The target was a protein containing a DUF3127 domain. Its site lay across several β-strands and adjoining loops, where exposed aromatic side chains sat among charged and polar ones.

Target sequence: MAAIYEYTGVVEKVLQLQTFASGFTKRDVVMTDDVGAESKWPNHIAFTFKKDAASMLDTVREGQRAKIRFAIDGREWTNPQGQVKYFTDLTGLKIEVLNADGSSTEPVPAPAEPDFPEDAGAIDDMPF

The starting design, a helical minibinder of 63 residues: SEWFYAEQIDEYIAKSPKARRILAKMLKEAKDLDDDEFEAWLKKVYKILAKQVAKEEAEEENN

Co-folded model of the target and the binder:
Amino acid sequence: MAAIYEYTGVVEKVLQLQTFASGFTKRDVVMTDDVGAESKWPNHIAFTFKKDAASMLDTVREGQRAKIRFAIDGREWTNPQGQVKYFTDLTGLKIEVLNADGSSTEPVPAPAEPDFPEDAGAIDDMPF
Amino acid sequence: SEWFYAEQIDEYIAKSPKARRILAKMLKEAKDLDDDEFEAWLKKVYKILAKQVAKEEAEEENN
């Protein structure tokens, strides 16, 4: 059984459902750090929600703060030149929108940088 | 994970018309499978298509 990890950050983008010729389906969510637009080096982390798990993203919106539980899956591939390459996949198992008290643009309204230290109250309350 | 196999299958059928025809025939087997059965079927398709593409690539190198 693979270990389960957690990542907390801000939803940057929710990609469209992808359907493969085999009938397999997935949907990616791209996450970034809480310091998003203020960072010179923002993070862009794709988490993949497979099959039925993809529906968990239906209520997730850009700008929300969320916690993702995920597994790490690694693959080995040898290219035509005989070099071994390794690929890592982040498989989303659950996503929970946090701190909908964001209140108002939690990282921004109080002009930002200095306010960063506060608990991340809620971002938005999104019922559906 | 299953999406690895699904991704590889799409790549194989993109570069091999024969692989595409094989998948089309095997899709009939995927009807009404539960999650475990679907994963096993996906691995089966992957292995069959991988063999077909490897054969074609070996022939292509000899040209």
């Amino acid at each position: 059984m693979a270990a389960i990890y957690e990542y907390t950050g801000v939803v940057e983008k929710v990609l469209q459902l992808q359907t493969f010729a085999s009938g397999f389906t997935k949907r990616d969510v791209v996450m970034t750090d809480d310091v998003g637009a203020e960072s010179k080096w923002p993070n862009h982390i794709a988490f993949t929600f497979k099959k039925d798990a993809a529906s968990m993203l239906d209520t997730v919106r850009e700008g929300q703060r969320a916690k993702i539980r995920f597994a790490i899956d690694g693959r080995e591939w040898t290219n035509p030149q005989g070099q071994v390459k390794y690929f890592t996949d982040l498989t989303g198992l659950k996503i929970e929108v946090l701190n909908a008290d964001g209140s108002s643009t939690e990282p921004v309204p109080a002009p930002a940088e200095p306010d960063f230290p506060e608990d991340a109250g809620a971002i938005d309350d999104m019922p559906f | 994970s299953e999406w690895f196999y699904a991704e590889q299958i799409d790549e194989y059928i993109a570069k091999s018309p024969k692989a595409r025809r094989i998948l089309a025939k095997m899709l009939k087997e995927a009807k009404d499978l539960d999650d475990d059965e679907f994963e096993a079927w996906l691995k089966k398709v992957y292995k069959i298509l991988a063999k077909q593409v490897a054969k074609e690539e070996a022939e292509e190198e000899n040209n």

All structures and outcomes here were computed, so each verdict describes the quality of a predicted interface and was never checked by experiment.

At the start, the binder's first helix supplied most of the contacts, lying against Phe20 and Phe24 of the target. Its second helix covered the target loop at Ala21 and Ser22, and its third brought Phe38 against target Phe24. Every swap was made in the binder.

The first mutant had methionine in place of Leu27 and glutamate in place of Asp35, and was predicted to be tolerated, with no real gain. Methionine rested on target Ser22 as leucine had, while Glu35, in the third helix, gave up only a glancing contact with target Lys51. The starting design was kept.

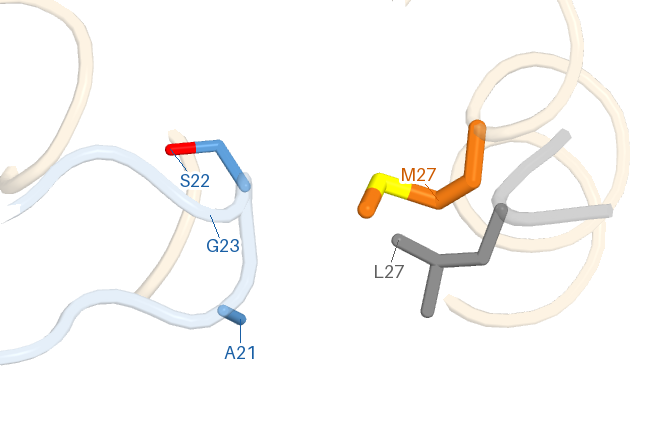
Methionine (orange) in place of Leu27 (gray), beside target Ala21, Ser22 and Gly23 (blue). The close-ups each come from a single predicted structure, whose polar contacts are dashed; some don't hold up in repeat predictions, and the text doesn't count them.

Prolines in place of Glu2 and Ile9, with isoleucine in place of Phe4, were strongly disfavored by the calculation. Glu2 had formed salt bridges with target Lys50 and Lys51, Phe4 had leaned on target Arg75, and Ile9 had grazed target Ser22. The mutant could not be placed reliably. Proline lacks a backbone amide hydrogen, so Pro9 may have distorted the first helix, compounding the loss of charge at position 2.

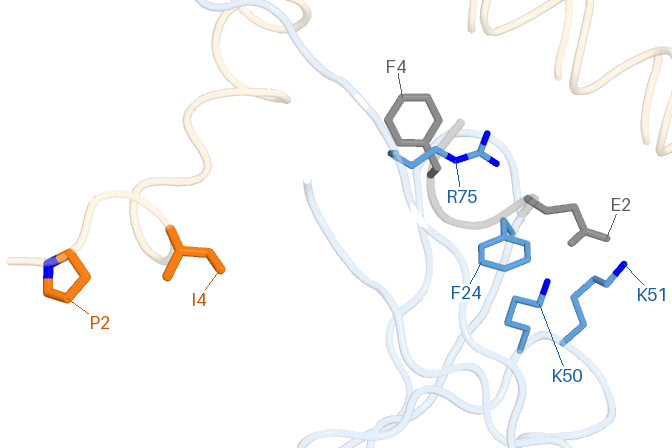
Proline in place of Glu2 and isoleucine in place of Phe4, overlaid on the earlier pose near target Phe24, Lys50, Lys51 and Arg75.

With threonine in place of Trp3, histidine in place of Phe4 and lysine in place of Arg20, the binder outperformed the starting design in silico. Trp3 had spanned target Phe24, Lys26 and Asp89, whereas threonine met only Lys26. His4 retained the contact with target Arg75 and added Trp77. Position 20 stayed clear of the interface, and binder Ser1 lost a backbone hydrogen bond to target Asp73. Smaller, more polar side chains may have suited this partly charged surface, though no swap was isolated. All three were carried forward.

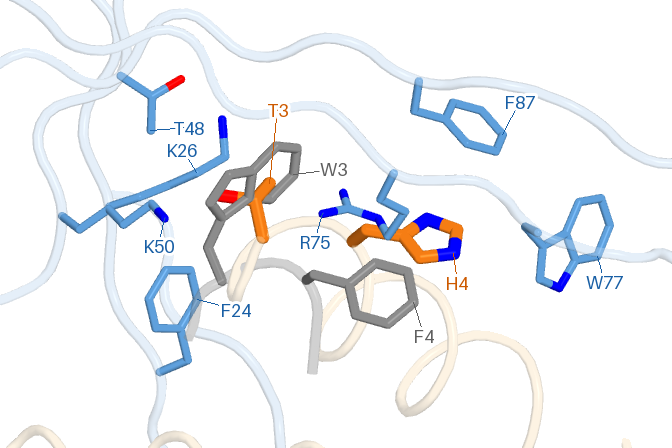
Threonine in place of Trp3 and histidine in place of Phe4, with target Phe24, Lys26, Arg75 and Trp77 among the neighbors.

Next came asparagine in place of Tyr12 and methionine in place of Lys43, and the modelled interaction got stronger. Neither position, in the first and third helices respectively, had a consistent target contact before or after, so the contacts did not explain the gain. This became the best design so far.

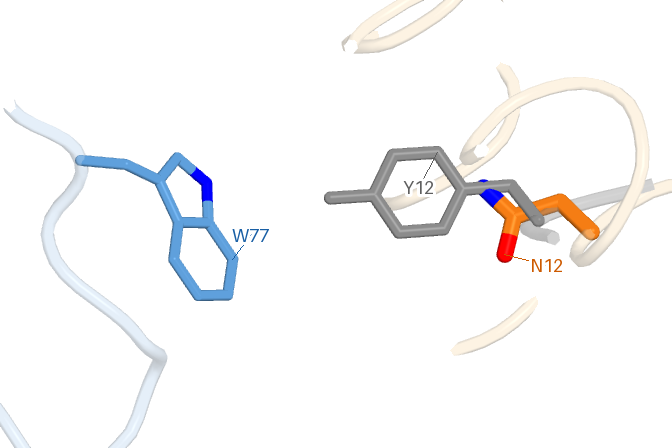
Asparagine in place of Tyr12, shown with target Trp77.

Aspartate in place of Glu7 and leucine in place of Asp10 were together predicted to be severely damaging. Both original residues had lain against target Phe20, and Asp10 had also hydrogen-bonded to the backbone of target Ala21. Leucine's side chain cannot make that bond, which may be why no dependable binding arrangement emerged, although shortening residue 7 could have contributed.

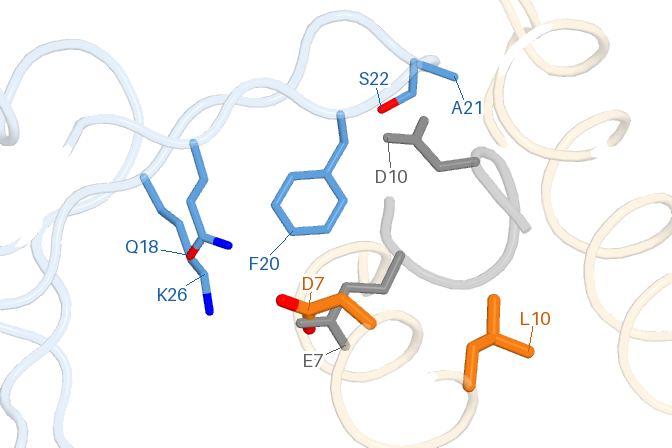
Aspartate in place of Glu7 and leucine in place of Asp10, near target Gln18, Phe20, Ala21 and Lys26.

A mutant with aspartate in place of Ser1, tryptophan in place of Thr3 and methionine in place of Glu7 underperformed badly in silico. Residue 1 traded a hydrogen bond with target Asp89 for salt bridges with target Lys50 and Arg75. The restored tryptophan reached beyond target Lys26 to Phe24 and Asp89, hydrogen-bonding to the latter, while Met7 nearly lost touch with target Phe20. The added contacts made so large a decline hard to explain; looser packing at position 7 or bulk at position 3 might have been responsible.

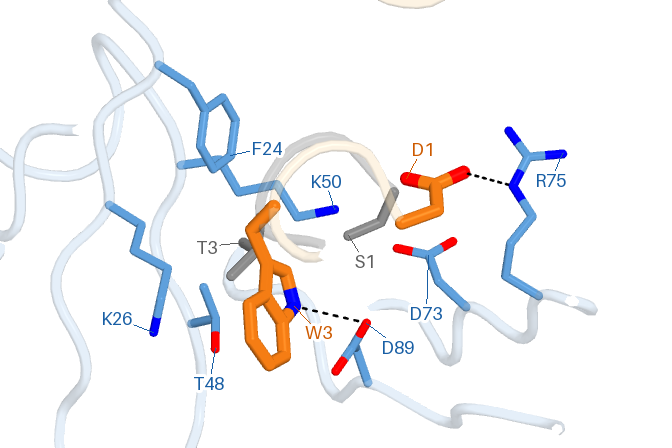
Tryptophan in place of Thr3 and aspartate in place of Ser1, among target Phe24, Lys26, Lys50, Arg75 and Asp89.

The calculation heavily disfavored glutamine in place of His4, phenylalanine in place of Ala6 and arginine in place of Asp10, taken together. In the best design so far, His4 lay on target Phe87 and Ala6 was tucked against target Phe20 and Phe24. The mutant found no convincing position. A phenyl ring probably had too little room at position 6, and the long, positive arginine was an unlikely substitute for aspartate at the backbone of target Ala21.

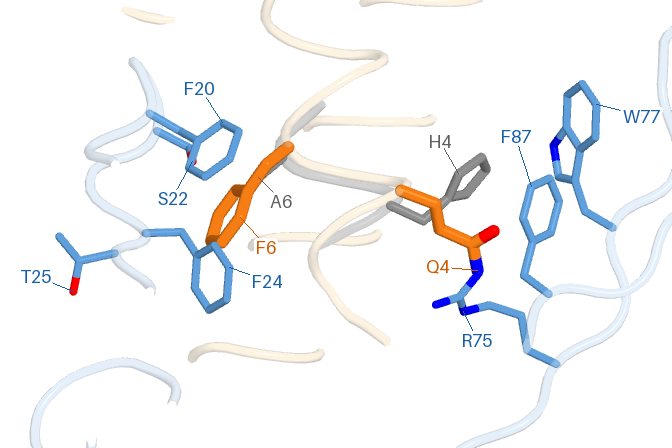
Phenylalanine in place of Ala6 and glutamine in place of His4, overlaid on the earlier pose near target Phe20, Phe24, Trp77 and Phe87.

Leucine in place of Asp10, asparagine in place of Asp35 and methionine in place of Phe38 made the modelled interaction far weaker. The swaps removed the carboxylate that bonded to target Ala21, the charge that by then paired with target Lys51, and the ring that met target Phe24. The binder's placement became uncertain, and any of these losses could have mattered.

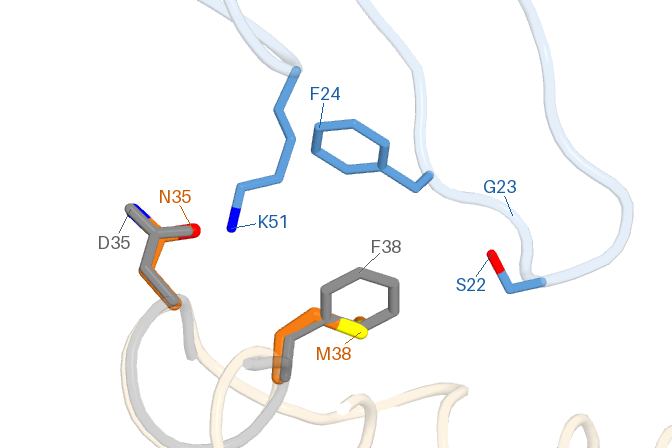
Methionine in place of Phe38 and asparagine in place of Asp35, overlaid on the earlier pose beside target Phe24 and Lys51.

Glutamine in place of Glu7, valine in place of Leu27 and tyrosine in place of Phe38 left the modelled interaction essentially unchanged. Gln7 still covered target Phe20, suggesting that a negative charge was dispensable there. Tyr38 kept a ring on target Phe24, hydrogen-bonded to its backbone and reached target Lys51, while binder Gln8 gained contact with target Trp77. The shorter Val27 only brushed target Ser22, perhaps offsetting those additions. The swaps were not kept.

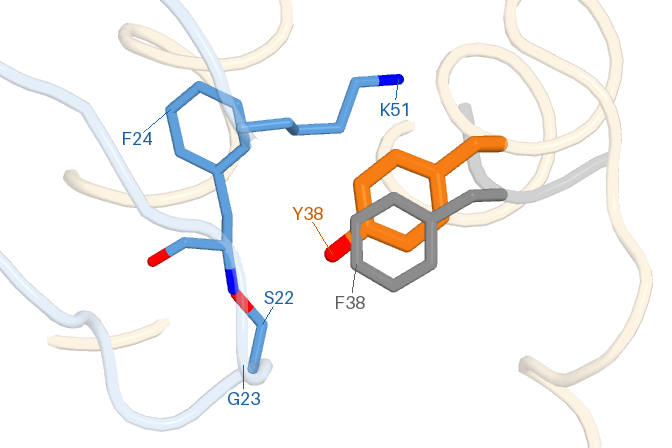
Tyrosine in place of Phe38, with target Ser22, Gly23, Phe24 and Lys51.

Pairing alanine in place of Asp10 with leucine in place of Phe38 was predicted to be very damaging. No trustworthy complex resulted. Alanine could not supply the hydrogen bond to target Ala21, and leucine offered target Phe24 a branched surface instead of a flat ring. Because alanine is small, crowding at position 10 seemed a less likely cause than lost interactions.

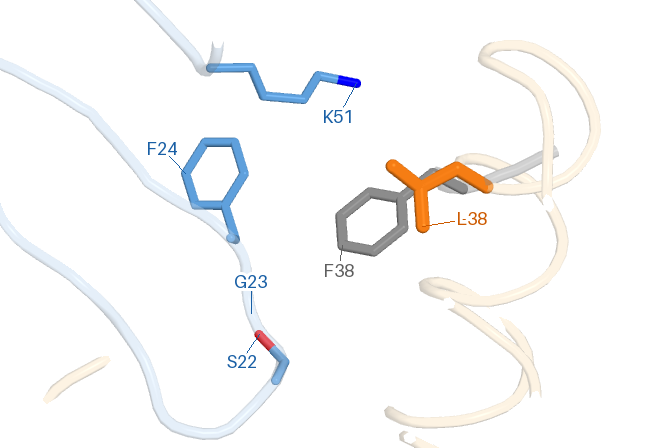
Leucine in place of Phe38, overlaid on the earlier pose near target Ser22, Gly23, Phe24 and Lys51.

The modelled interaction got weaker with methionine in place of Glu2 and lysine in place of Met43. Met2 lay against target Phe24 and Lys51 but could not reproduce glutamate's salt bridges to target Lys50 and Lys51. That was a plausible cause, yet Lys43, though it made no lasting target contact, reversed part of an earlier favorable pair and could not be dismissed.

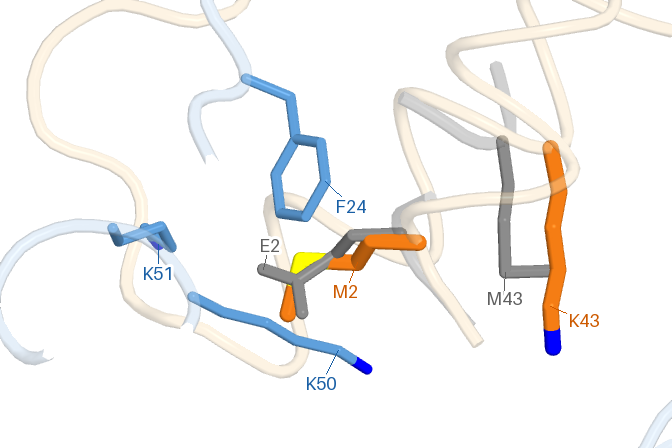
Methionine in place of Glu2 and lysine in place of Met43, shown with target Phe24, Lys50 and Lys51.

With tryptophan in place of Glu2 and phenylalanine in place of His4, the binder greatly underperformed the best design so far in silico. Trp2 spread over target Phe24, Lys50 and Lys51, and Phe4 touched target Trp77 as well as Phe87. The extra aromatic surface apparently did not make up for leaving the lysines without Glu2's negative charge.

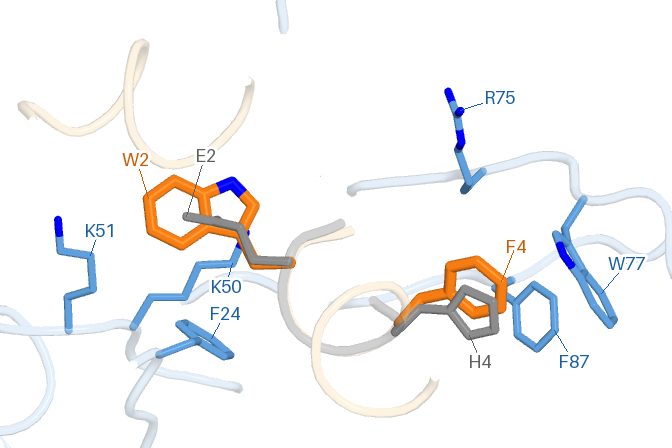
Tryptophan in place of Glu2 and phenylalanine in place of His4, facing target Phe24, Lys50, Lys51, Trp77 and Phe87.

Tyrosine in place of Glu7, together with valine in place of Ile13, was favored by the calculation. Where glutamate had simply rested on target Phe20, tyrosine lay against target Phe20 and Lys26 and hydrogen-bonded to target Gln18. A ring tipped with a hydroxyl seemed well matched to this mixed aromatic and polar patch. Residue 13 only skimmed target Ala21 either way, though its contribution was not tested separately. Elsewhere, binder Gln8 settled onto target Trp77, and binder Ile9 and Leu23 onto target Ser22. Both swaps entered the best design so far.

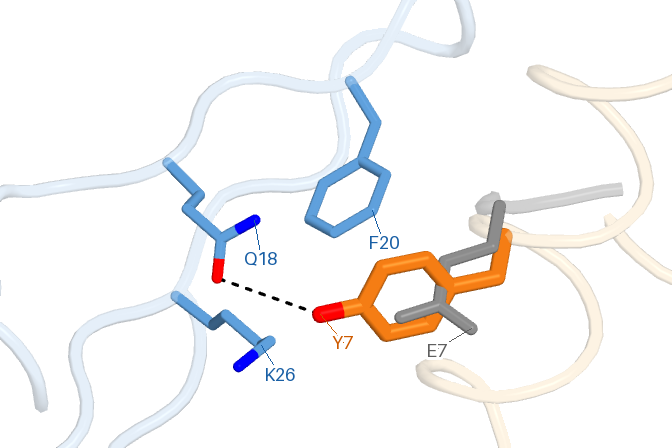
Tyrosine in place of Glu7, beside target Gln18, Phe20 and Lys26.

Tryptophan in place of Glu2, valine in place of His4 and glycine in place of Tyr7 sharply weakened the modelled interaction. Valine preserved the contacts with target Trp77 and Phe87, but Trp2 again offered packing without salt bridges. Glycine scarcely reached target Phe20 and may also have loosened the helix. The hydrogen bond from binder Tyr46 to target Trp77 disappeared too.

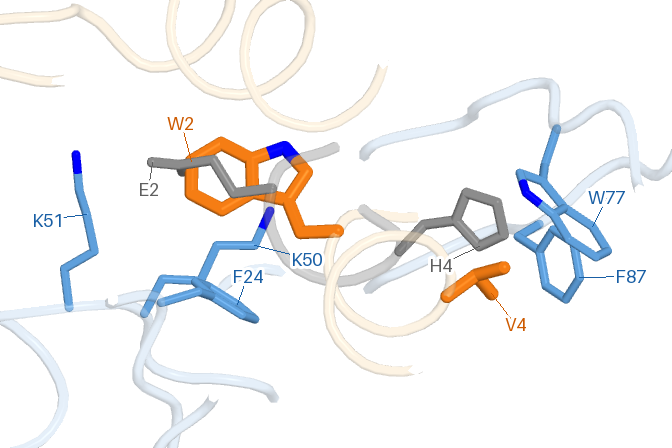
Tryptophan in place of Glu2 and valine in place of His4, near target Phe24, Lys50, Lys51, Trp77 and Phe87.

Another mutant combined valine in place of Asp10, arginine in place of Phe38 and valine in place of Tyr46, and was predicted to be highly damaging. The original side chains had engaged target Phe20 and Ala21, Phe24, and Trp77, respectively. Disturbing such widely spaced supports at once probably explained why the model could not settle the binder on the site.

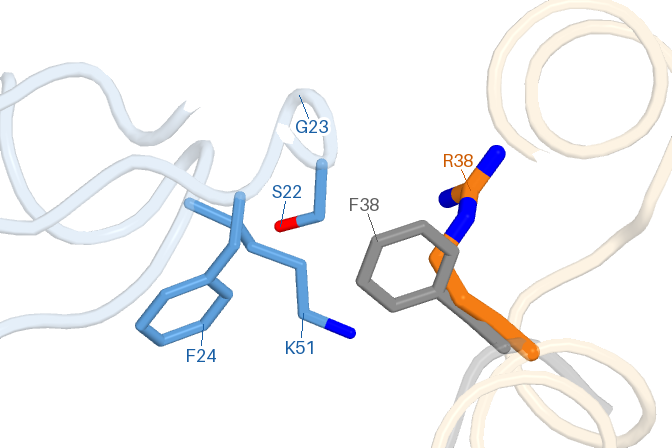
Arginine in place of Phe38, overlaid on the earlier pose beside target Ser22, Gly23, Phe24 and Lys51.

Tyrosine in place of His4 and phenylalanine in place of Leu23 were strongly disfavored by the calculation. Residue 4 stayed on target Phe87 but exchanged Trp77 for Arg75. Phe23 met target Ala21 and Ser22 as leucine had, yet binder Ile9 and Leu27 came away from Ser22, and binder Gln8 from target Trp77. The larger side chains may have propped their neighbors off the surface.

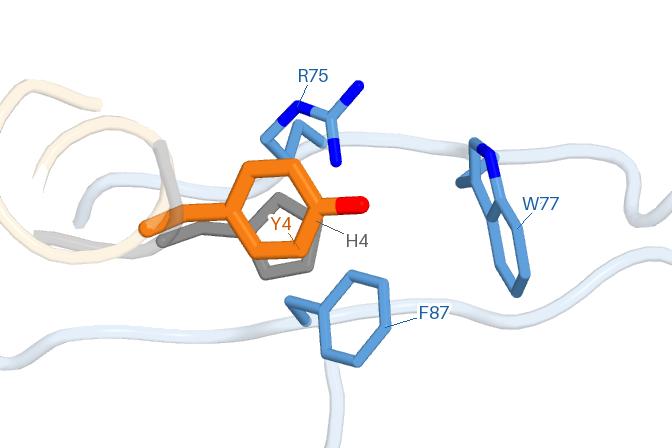
Tyrosine in place of His4, with target Arg75, Trp77 and Phe87.

The best design overall carried Thr3, His4, Tyr7, Asn12, Val13, Lys20 and Met43. It far outperformed the starting design in silico, and its interface was predicted with confidence.

Its sequence: SETHYAYQIDENVAKSPKAKRILAKMLKEAKDLDDDEFEAWLMKVYKILAKQVAKEEAEEENN

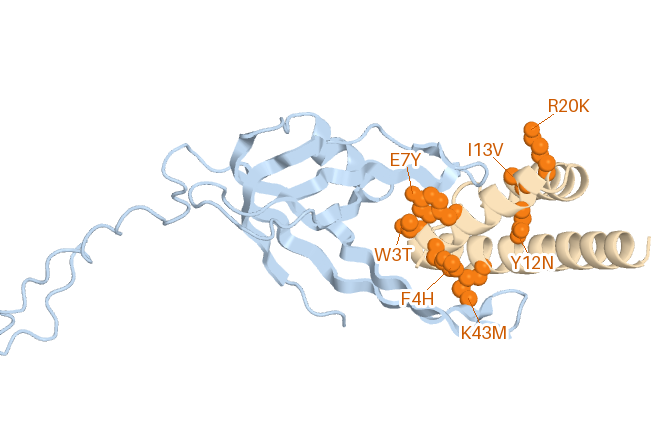
The whole final complex, with the target pale blue, the binder pale orange and side chains that differ from the start as orange spheres.

The predictions favored a binder whose first helix carried most of the interface. That meant glutamate at position 2 for target Lys50 and Lys51, a small residue such as alanine at 6 against target Phe20 and Phe24, tyrosine at 7 for target Gln18, Phe20 and Lys26, and aspartate at 10 for the backbone of target Ala21. Every mutant lacking Asp10 lost a reliable placement, although each carried other swaps as well. Threonine at 3 and histidine at 4 were favored over the combinations that put larger rings there. Support came from leucines at 23 and 27 on the target loop, phenylalanine or tyrosine at 38 on target Phe24, Tyr46 on target Trp77, and Asp35 and Glu39 opposite target Lys51 and Arg75.

With the caution that swaps always came in groups, the predictions argued against removing the carboxylates at 2 and 10 or the ring at 38, adding bulk at 3, 4, 6 or 23, and putting proline or glycine within the first helix. They favored matched charges, hydrogen bonds and side chains sized to the site over simply adding hydrophobic surface.